Student: Here are an antibody Fv and its target, an intein N-terminal splicing region from Flavobacterium.

Target: MKTKITFLLLMIVSVTLYSFKQQTSPVLTLTNIKTNKSIKVCEKYNPDKIEALLGKAITLDKEILEKGEAPVFTFNYDGLVMEMQNDQMKLLTITNKKWKLNKFTIGVNVEDIAAVHEKHDAKFVRDRRFKVKNSKAVIFAQTDSEQKVTKLGVVF

Starting design: VH: EVQLVESGGSVVQPGRALRLSCAASGITLSTGYSYWVRQAPGKGLEWLGYISGKDGDIYYADSVKGRFTISRDNSKNTLYLQMNSLRIEDTAVYYCAKVIIDDDGEYYGKEVWGQGTTVTVSS VL: QSVLTQPRSVSGSPGQSVTISCTGTSSRGGLWNYASWYQQHPGKAPKFMIYDDDLRASGVPDRFSGSKSGNTASLIISGLQAEDEADYYCSSDTPRLRMVFGGGTQLTVL

Folding the sequences together gives this model.
Amino acid sequence: MKTKITFLLLMIVSVTLYSFKQQTSPVLTLTNIKTNKSIKVCEKYNPDKIEALLGKAITLDKEILEKGEAPVFTFNYDGLVMEMQNDQMKLLTITNKKWKLNKFTIGVNVEDIAAVHEKHDAKFVRDRRFKVKNSKAVIFAQTDSEQKVTKLGVVF
Amino acid sequence: EVQLVESGGSVVQPGRALRLSCAASGITLSTGYSYWVRQAPGKGLEWLGYISGKDGDIYYADSVKGRFTISRDNSKNTLYLQMNSLRIEDTAVYYCAKVIIDDDGEYYGKEVWGQGTTVTVSS
Amino acid sequence: QSVLTQPRSVSGSPGQSVTISCTGTSSRGGLWNYASWYQQHPGKAPKFMIYDDDLRASGVPDRFSGSKSGNTASLIISGLQAEDEADYYCSSDTPRLRMVFGGGTQLTVL
């Protein structure tokens, strides 16, 4: 049995699954895997509502970075950092398996993300980046030497 | 041979505007990241902003947001920095830099820098 | 102040090793992504040396190496040579796709 035939068959299946997934909405949902609490990160939220939706943060920091700008709120959780400004998410980063973004979490093969999302320009060899359809948000995924995701996030 | 050449640096009075150009040869600006960095006399490097090659997404340093504009003309393979409301503290050598991507669109650890163009803001 | 803190100067003798540190100093941490290192001789453009924390750019000698532990990146220069006398800058990208440089370190080879 030739390894090339098995590899080609896996590639065909991956392409089929990729086409199916591109028909779905590009909604980004952050989920706490243990509690099933979730937020749709592309939507607006009053910062006061985040802890009611997602649970109490370890810390919540408020900072004005530039004179005349709205404050930046930073929510720190175990394995998750989120930053908001003007009731919008600006950044989120997950670093452990307690959280998933859509169906992706730490430890997945980065090619699983590439099968669903179009490639975005990158600056680092070990930091893969992806587009979000109908959004200017950018997914970023840092990887280990086996292409397993070690950090996953979104810049809005 | 990949080369970046900055131009447009001059001596100008405070409050004036100036546009810098960065002409690329041997590589297209349509992929990867391109960015501007400045260095005031005797000081360190200060990043001013990026433009993403393919999609043209632009990010600015807080120090220049609202005053400086980065743009690109792909037909001329040239990156621009429009500087408005110039201040004495904008006096610096201005560099452009380009992250190089291989033919497959993957980054492999190469950046090219121009030699810089000097802007002096004085009354 | 830069969000990436470097010592102002370091020195070493020919043939010795030196280490230049780069530490994030803001509440947001300066090293959200991989660190890069640049060498700059007087009157010259910066030269790209190290990327992705520990990978050497094309044409950079093996005696230059990088590492990162926690929020501190290090550039290690072994077998110091006179031409290594230069300014060295660390940089990193924040997850908001903003780039930051450290304040720079002047290396003197005595």

How does the antibody sit?

Tutor: Mostly across the target's stretch from Lys119 to Arg129. VH Gly32, Tyr33 and Gly53 hydrogen-bond to target Asp121, while VH Tyr107 and several VL residues surround target Phe124 and Val125. Salt bridges include VL Asp93 to target Lys123 and VL Asp54 to target Arg126. Numbering is sequential along each chain. Every structure and binding effect here is a model's prediction, untested by experiment.

Student: I'm worried VH p.Gly105Tyr + VL p.Asp93Thr might wreck binding. Should I be?

Tutor: Yes, binding is predicted to worsen greatly, with no reliable pose. Threonine cannot replace VL Asp93's salt bridge to target Lys123, and tyrosine adds bulk where VH Gly105 just grazed target Lys119. Either could be responsible.

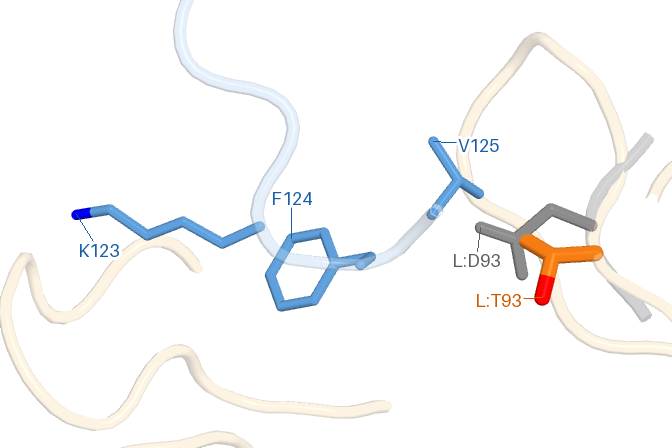
VL p.Asp93Thr beside target Lys123, Phe124 and Val125, with the old side chain gray, the new one orange and target residues blue. Throughout, dashed lines are the polar contacts of just the one model drawn; the description keeps to bonds found in a majority of the models.

Student: Relative to the starting design, would VH p.Tyr35Phe + p.Asp55Glu + p.Glu111Lys raise or lower binding?

Tutor: Lower it sharply, the model predicts, and it cannot place the antibody with confidence. Only VH Asp55 had a steady contact, a salt bridge to target Lys131. Glutamate keeps that charge but reaches farther, and the other mutations might disturb the antibody itself. The contacts don't settle the cause.

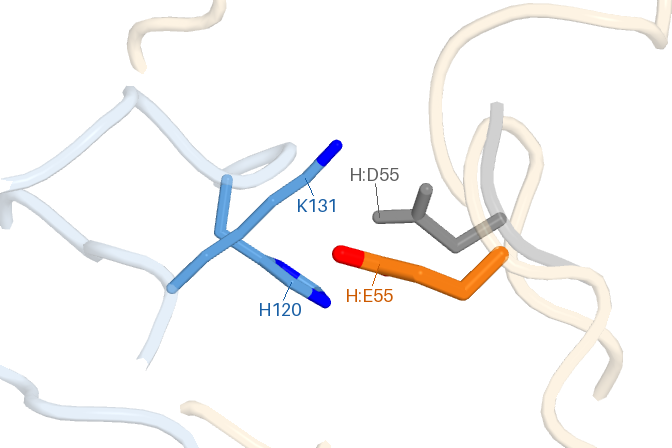
VH p.Asp55Glu near target His120 and Lys131, with the variant laid onto the earlier design's pose.

Student: Is VH p.Tyr33Asp + p.Tyr107Lys likely to make the binder stickier?

Tutor: No, it is predicted to be far less sticky, without a trustworthy pose. VH Tyr33 lay against target Asp121, Ala122 and Lys123, and VH Tyr107 against target Lys123, Phe124 and Val125. Both broad rings give way to charges that could be repelled, aspartate by Asp121 and lysine by Lys123.

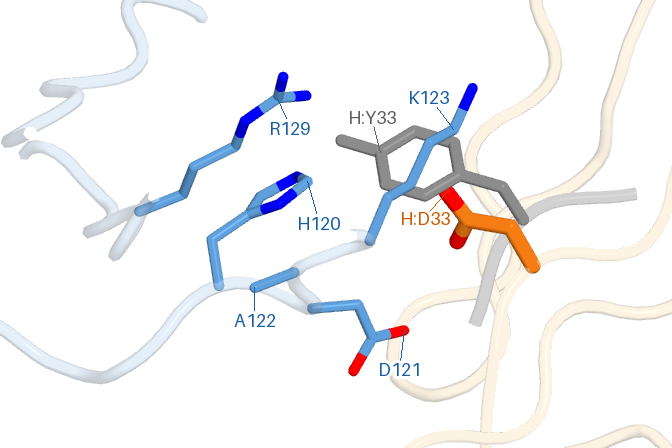
VH p.Tyr33Asp with target His120, Asp121, Ala122, Lys123 and Arg129.

Student: Is VH p.Tyr35Trp + p.Asp55Asn + p.Tyr107Arg worse at binding than the starting design?

Tutor: Yes, much worse in the prediction, and no dependable pose emerges. VH 107 again trades its ring for a positive charge near target Lys123. But VH 55 also loses the charge that paired with target Lys131, and VH 35, without a steady contact, grows bulkier, so the blame stays open.

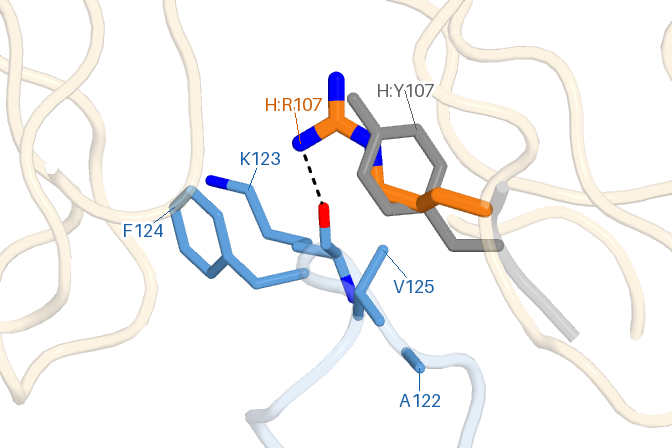
VH p.Tyr107Arg with target Ala122, Lys123, Phe124 and Val125.

Student: If VL p.Asp93Asn were made alone, would binding suffer?

Tutor: Yes, predicted binding suffers badly, and the pose becomes uncertain. VL Asp93 paired with target Lys123 and rested against target Phe124. Asparagine is nearly the same shape but neutral, which suggests that the charge is what matters.

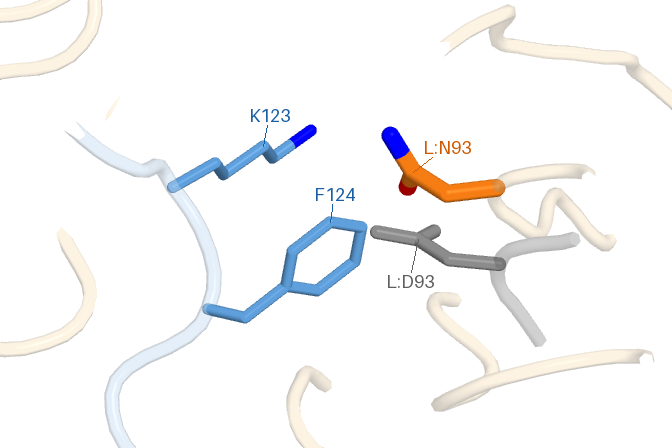
VL p.Asp93Asn beside target Lys123 and Phe124.

Student: So if I introduce VH p.Gly53Asn, does binding go down?

Tutor: No, it is expected to hold about steady. The hydrogen bond to target Asp121 comes from this residue's backbone and survives, which probably explains the tolerance. Elsewhere, VL Asp93 ends up near the like-charged target Asp127. The starting design remains the best design so far.

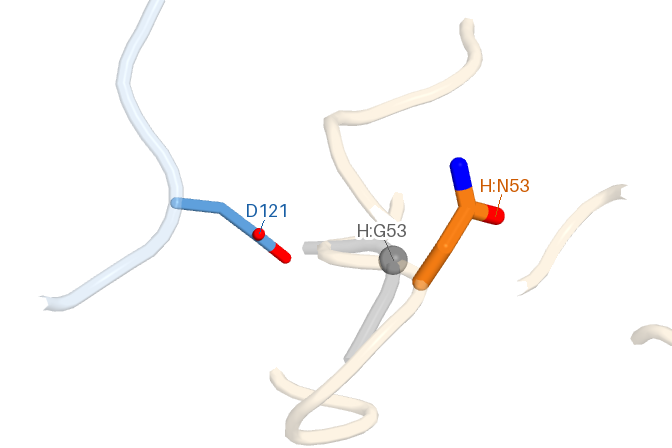
VH p.Gly53Asn beside target Asp121.

Student: Should I worry about VH p.Gly32Asp + p.Tyr50Trp + p.Gly109Trp?

Tutor: Yes, the model predicts a large loss and finds no convincing pose. VH Gly32 bonded to target Asp121 through its backbone, so aspartate there could put two negative charges together. The tryptophans might also crowd things: VH Tyr50 only brushed target Lys123, and VH Gly109 had no lasting contact.

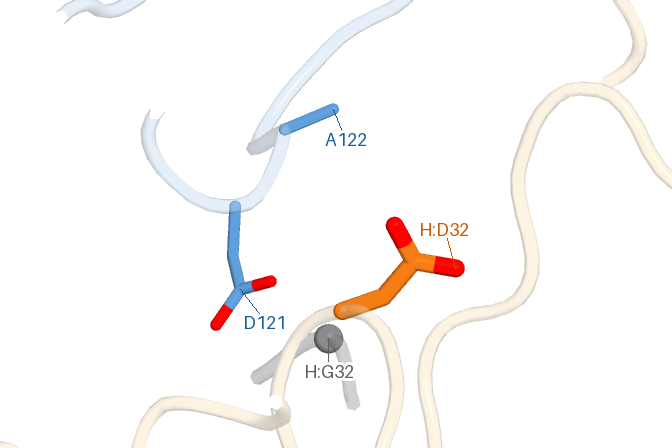
VH p.Gly32Asp beside target Asp121 and Ala122.

Student: Would VH p.Asp57Ser + VH p.Tyr108Glu + VL p.Leu55Phe be expected to raise or lower binding?

Tutor: Raise it, most likely, so this candidate becomes the best design so far. VL Leu55 hardly reached target Arg126, whereas phenylalanine lies against both Val125 and Arg126. A flat ring suits a valine and an arginine's long side chain. VH 57 and 108 lose faint contacts with target His120 and Val125, and VH Asp55 loses its bridge to target Lys131. The ring is a plausible source of the gain, but it isn't tested alone.

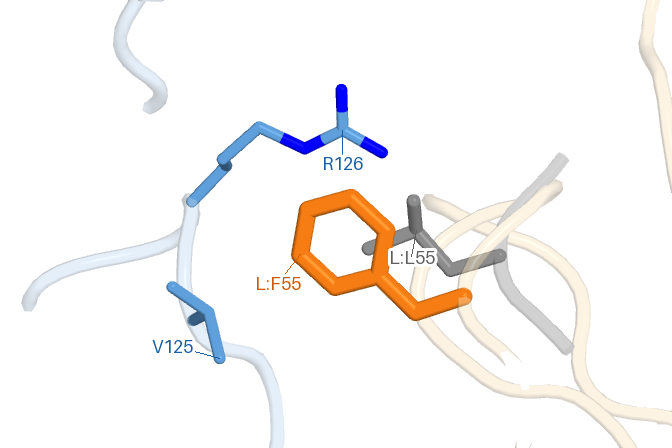
VL p.Leu55Phe with target Val125 and Arg126.

Student: Is adding VH p.Ile101Asn likely to make that design stickier?

Tutor: Yes, stickier by prediction, and we carry it forward. Isoleucine merely skimmed target Ala122, while asparagine's amide hydrogen-bonds to its backbone, apparently a better use of that polar spot. The neighbours adjust too: VH Lys54 gains contacts with target Lys119 and Asp121, and VH Asp55 with target His120, while VH Tyr33 loses its hydrogen bonds to target Asp121 and Arg129.

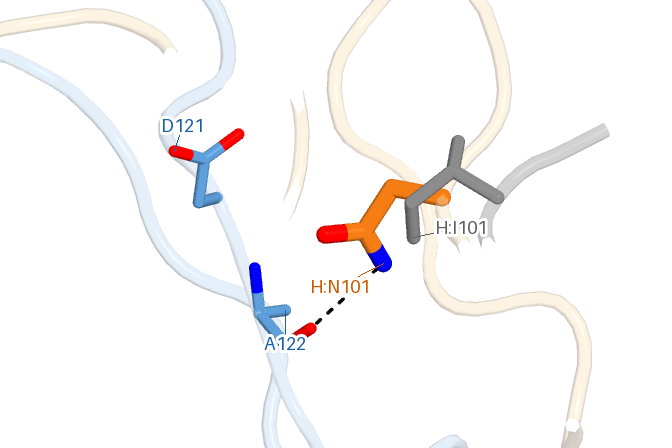
VH p.Ile101Asn with target Asp121 and Ala122.

Student: Is VL p.Asp93Pro worse at binding than the best design so far?

Tutor: Yes, it is computed to be far worse. The antibody sits differently, with proline against target Phe124 and Val125 and the salt bridge to Lys123 gone. Proline also constrains the loop, but what it shares with threonine and asparagine here is the missing negative charge.

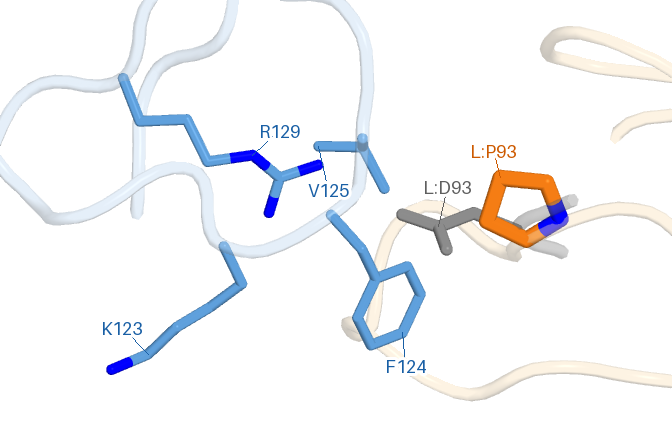
VL p.Asp93Pro with target Lys123, Phe124, Val125 and Arg129.

Student: If VL p.Arg28Asp + p.Arg96Tyr were made, would binding suffer?

Tutor: No, predicted binding improves, making this the best design so far. Both arginines give up salt bridges to target Glu83, and VL Asp28 has no steady contact. VL Tyr96 hydrogen-bonds to the backbone of target Lys90 and lies against Val155. VL Leu97 moves from Val155 to target Lys123 and Phe124, and VL Pro95 gains a backbone hydrogen bond to target Arg129. The loop's new fit may outweigh the lost bridges, though neither mutation can be credited alone.

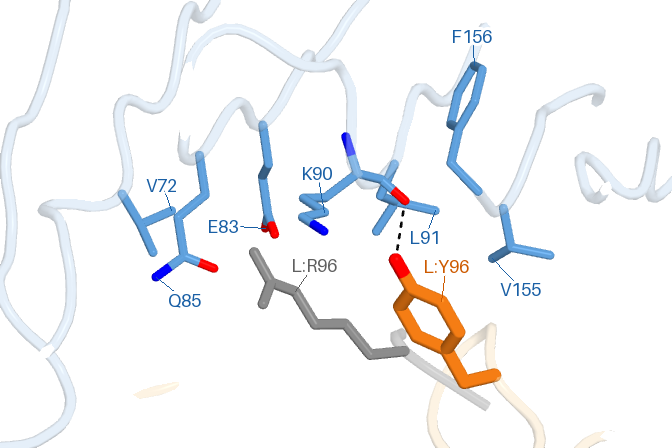
VL p.Arg96Tyr with target Val72, Glu83, Gln85, Lys90, Leu91, Val155 and Phe156.

Student: If I then introduce VL p.Asp54Tyr, does binding go down?

Tutor: Yes, it is predicted to drop. Tyrosine rests against target Arg126 but cannot keep aspartate's salt bridge. VL Asp52 and Asp53 pair with that arginine instead, yet VL Asp52 stops packing against it and VL Phe55 leaves target Val125. The rearrangement seems a poor trade.

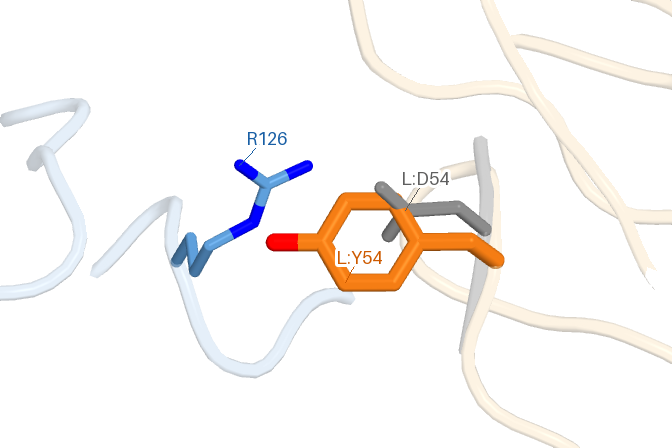
VL p.Asp54Tyr beside target Arg126.

Student: I'm worried about VH p.Val99Ala + VL p.Tyr96Phe. Should I be?

Tutor: Yes, the modelled loss is large. Alanine loses VH Val99's contact with target Lys123. Phenylalanine, lacking the hydroxyl, drops the hydrogen bond to target Lys90's backbone and lies against Glu83 and Lys90 rather than Val155. VH Tyr107 also slips off target Val125. Both mutations are small trims, and either could matter.

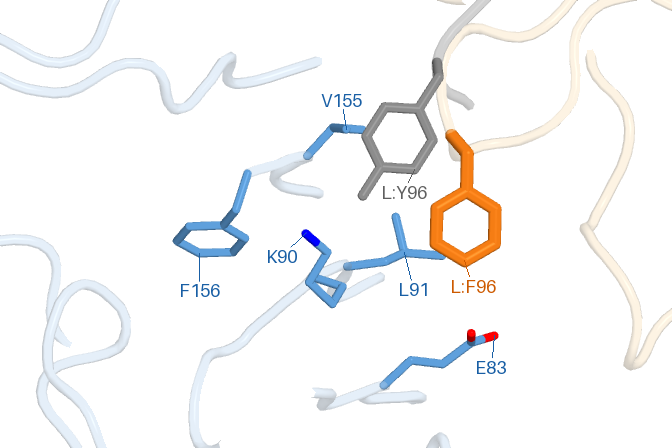
VL p.Tyr96Phe with target Glu83, Lys90, Leu91, Val155 and Phe156.

Student: Relative to the best design so far, would VH p.Asp55Ser + VL p.Met99Asp raise or lower binding?

Tutor: Lower it greatly, the prediction says, leaving no credible pose. VH Asp55 now hydrogen-bonds to target His120, which the shorter serine may not reach. VL Met99 scarcely met target Lys123, and a charge there might upset the antibody's own packing. The two effects cannot be separated.

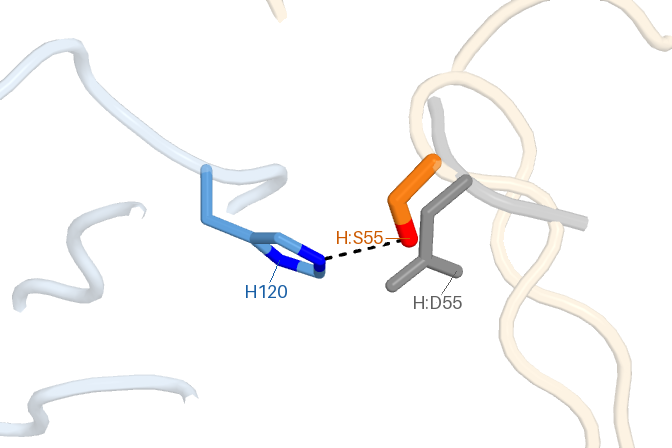
VH p.Asp55Ser beside target His120.

Student: Which design comes out best overall?

Tutor: The one carrying VH p.Asp57Ser + p.Ile101Asn + p.Tyr108Glu and VL p.Arg28Asp + p.Leu55Phe + p.Arg96Tyr. It is predicted to bind far better than the start, with a confidently modelled interface.

Final design: VH: EVQLVESGGSVVQPGRALRLSCAASGITLSTGYSYWVRQAPGKGLEWLGYISGKDGSIYYADSVKGRFTISRDNSKNTLYLQMNSLRIEDTAVYYCAKVINDDDGEYEGKEVWGQGTTVTVSS VL: QSVLTQPRSVSGSPGQSVTISCTGTSSDGGLWNYASWYQQHPGKAPKFMIYDDDFRASGVPDRFSGSKSGNTASLIISGLQAEDEADYYCSSDTPYLRMVFGGGTQLTVL

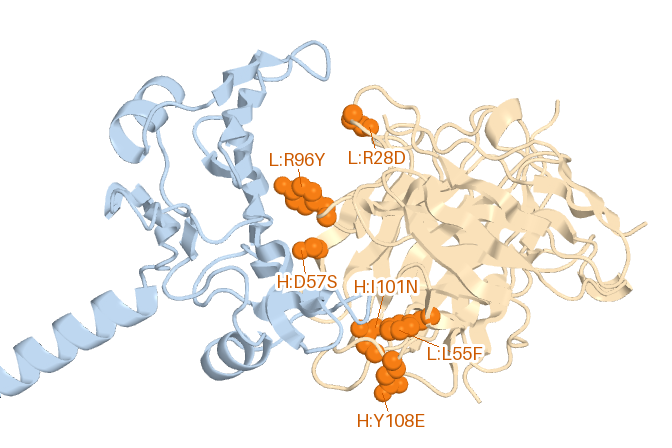
The whole final complex, with the target pale blue, the binder pale orange and side chains that differ from the start as orange spheres.

Student: So what does this target want from a binder?

Tutor: The predictions favor a close fit along its Lys119 to Arg129 stretch. The clearest preferences, each tested alone, are aspartate at VL 93 for target Lys123, aspartate at VL 54 for target Arg126, and asparagine at VH 101 for target Ala122's backbone.

Combined mutations point less firmly to aromatic rings at VH 33, VH 107 and VL 55, spanning target Asp121 to Arg126, and tyrosine at VL 96 for target Lys90 and Val155. They also support keeping VH Val99 against target Lys123 and VH Asp55 beside target His120.

Avoid neutralizing the two VL aspartates, and be wary of replacing the central tyrosines with charges or putting an acid beside target Asp121. Not every salt bridge needs saving: those to target Glu83 and Lys131 disappear in candidates predicted to bind better.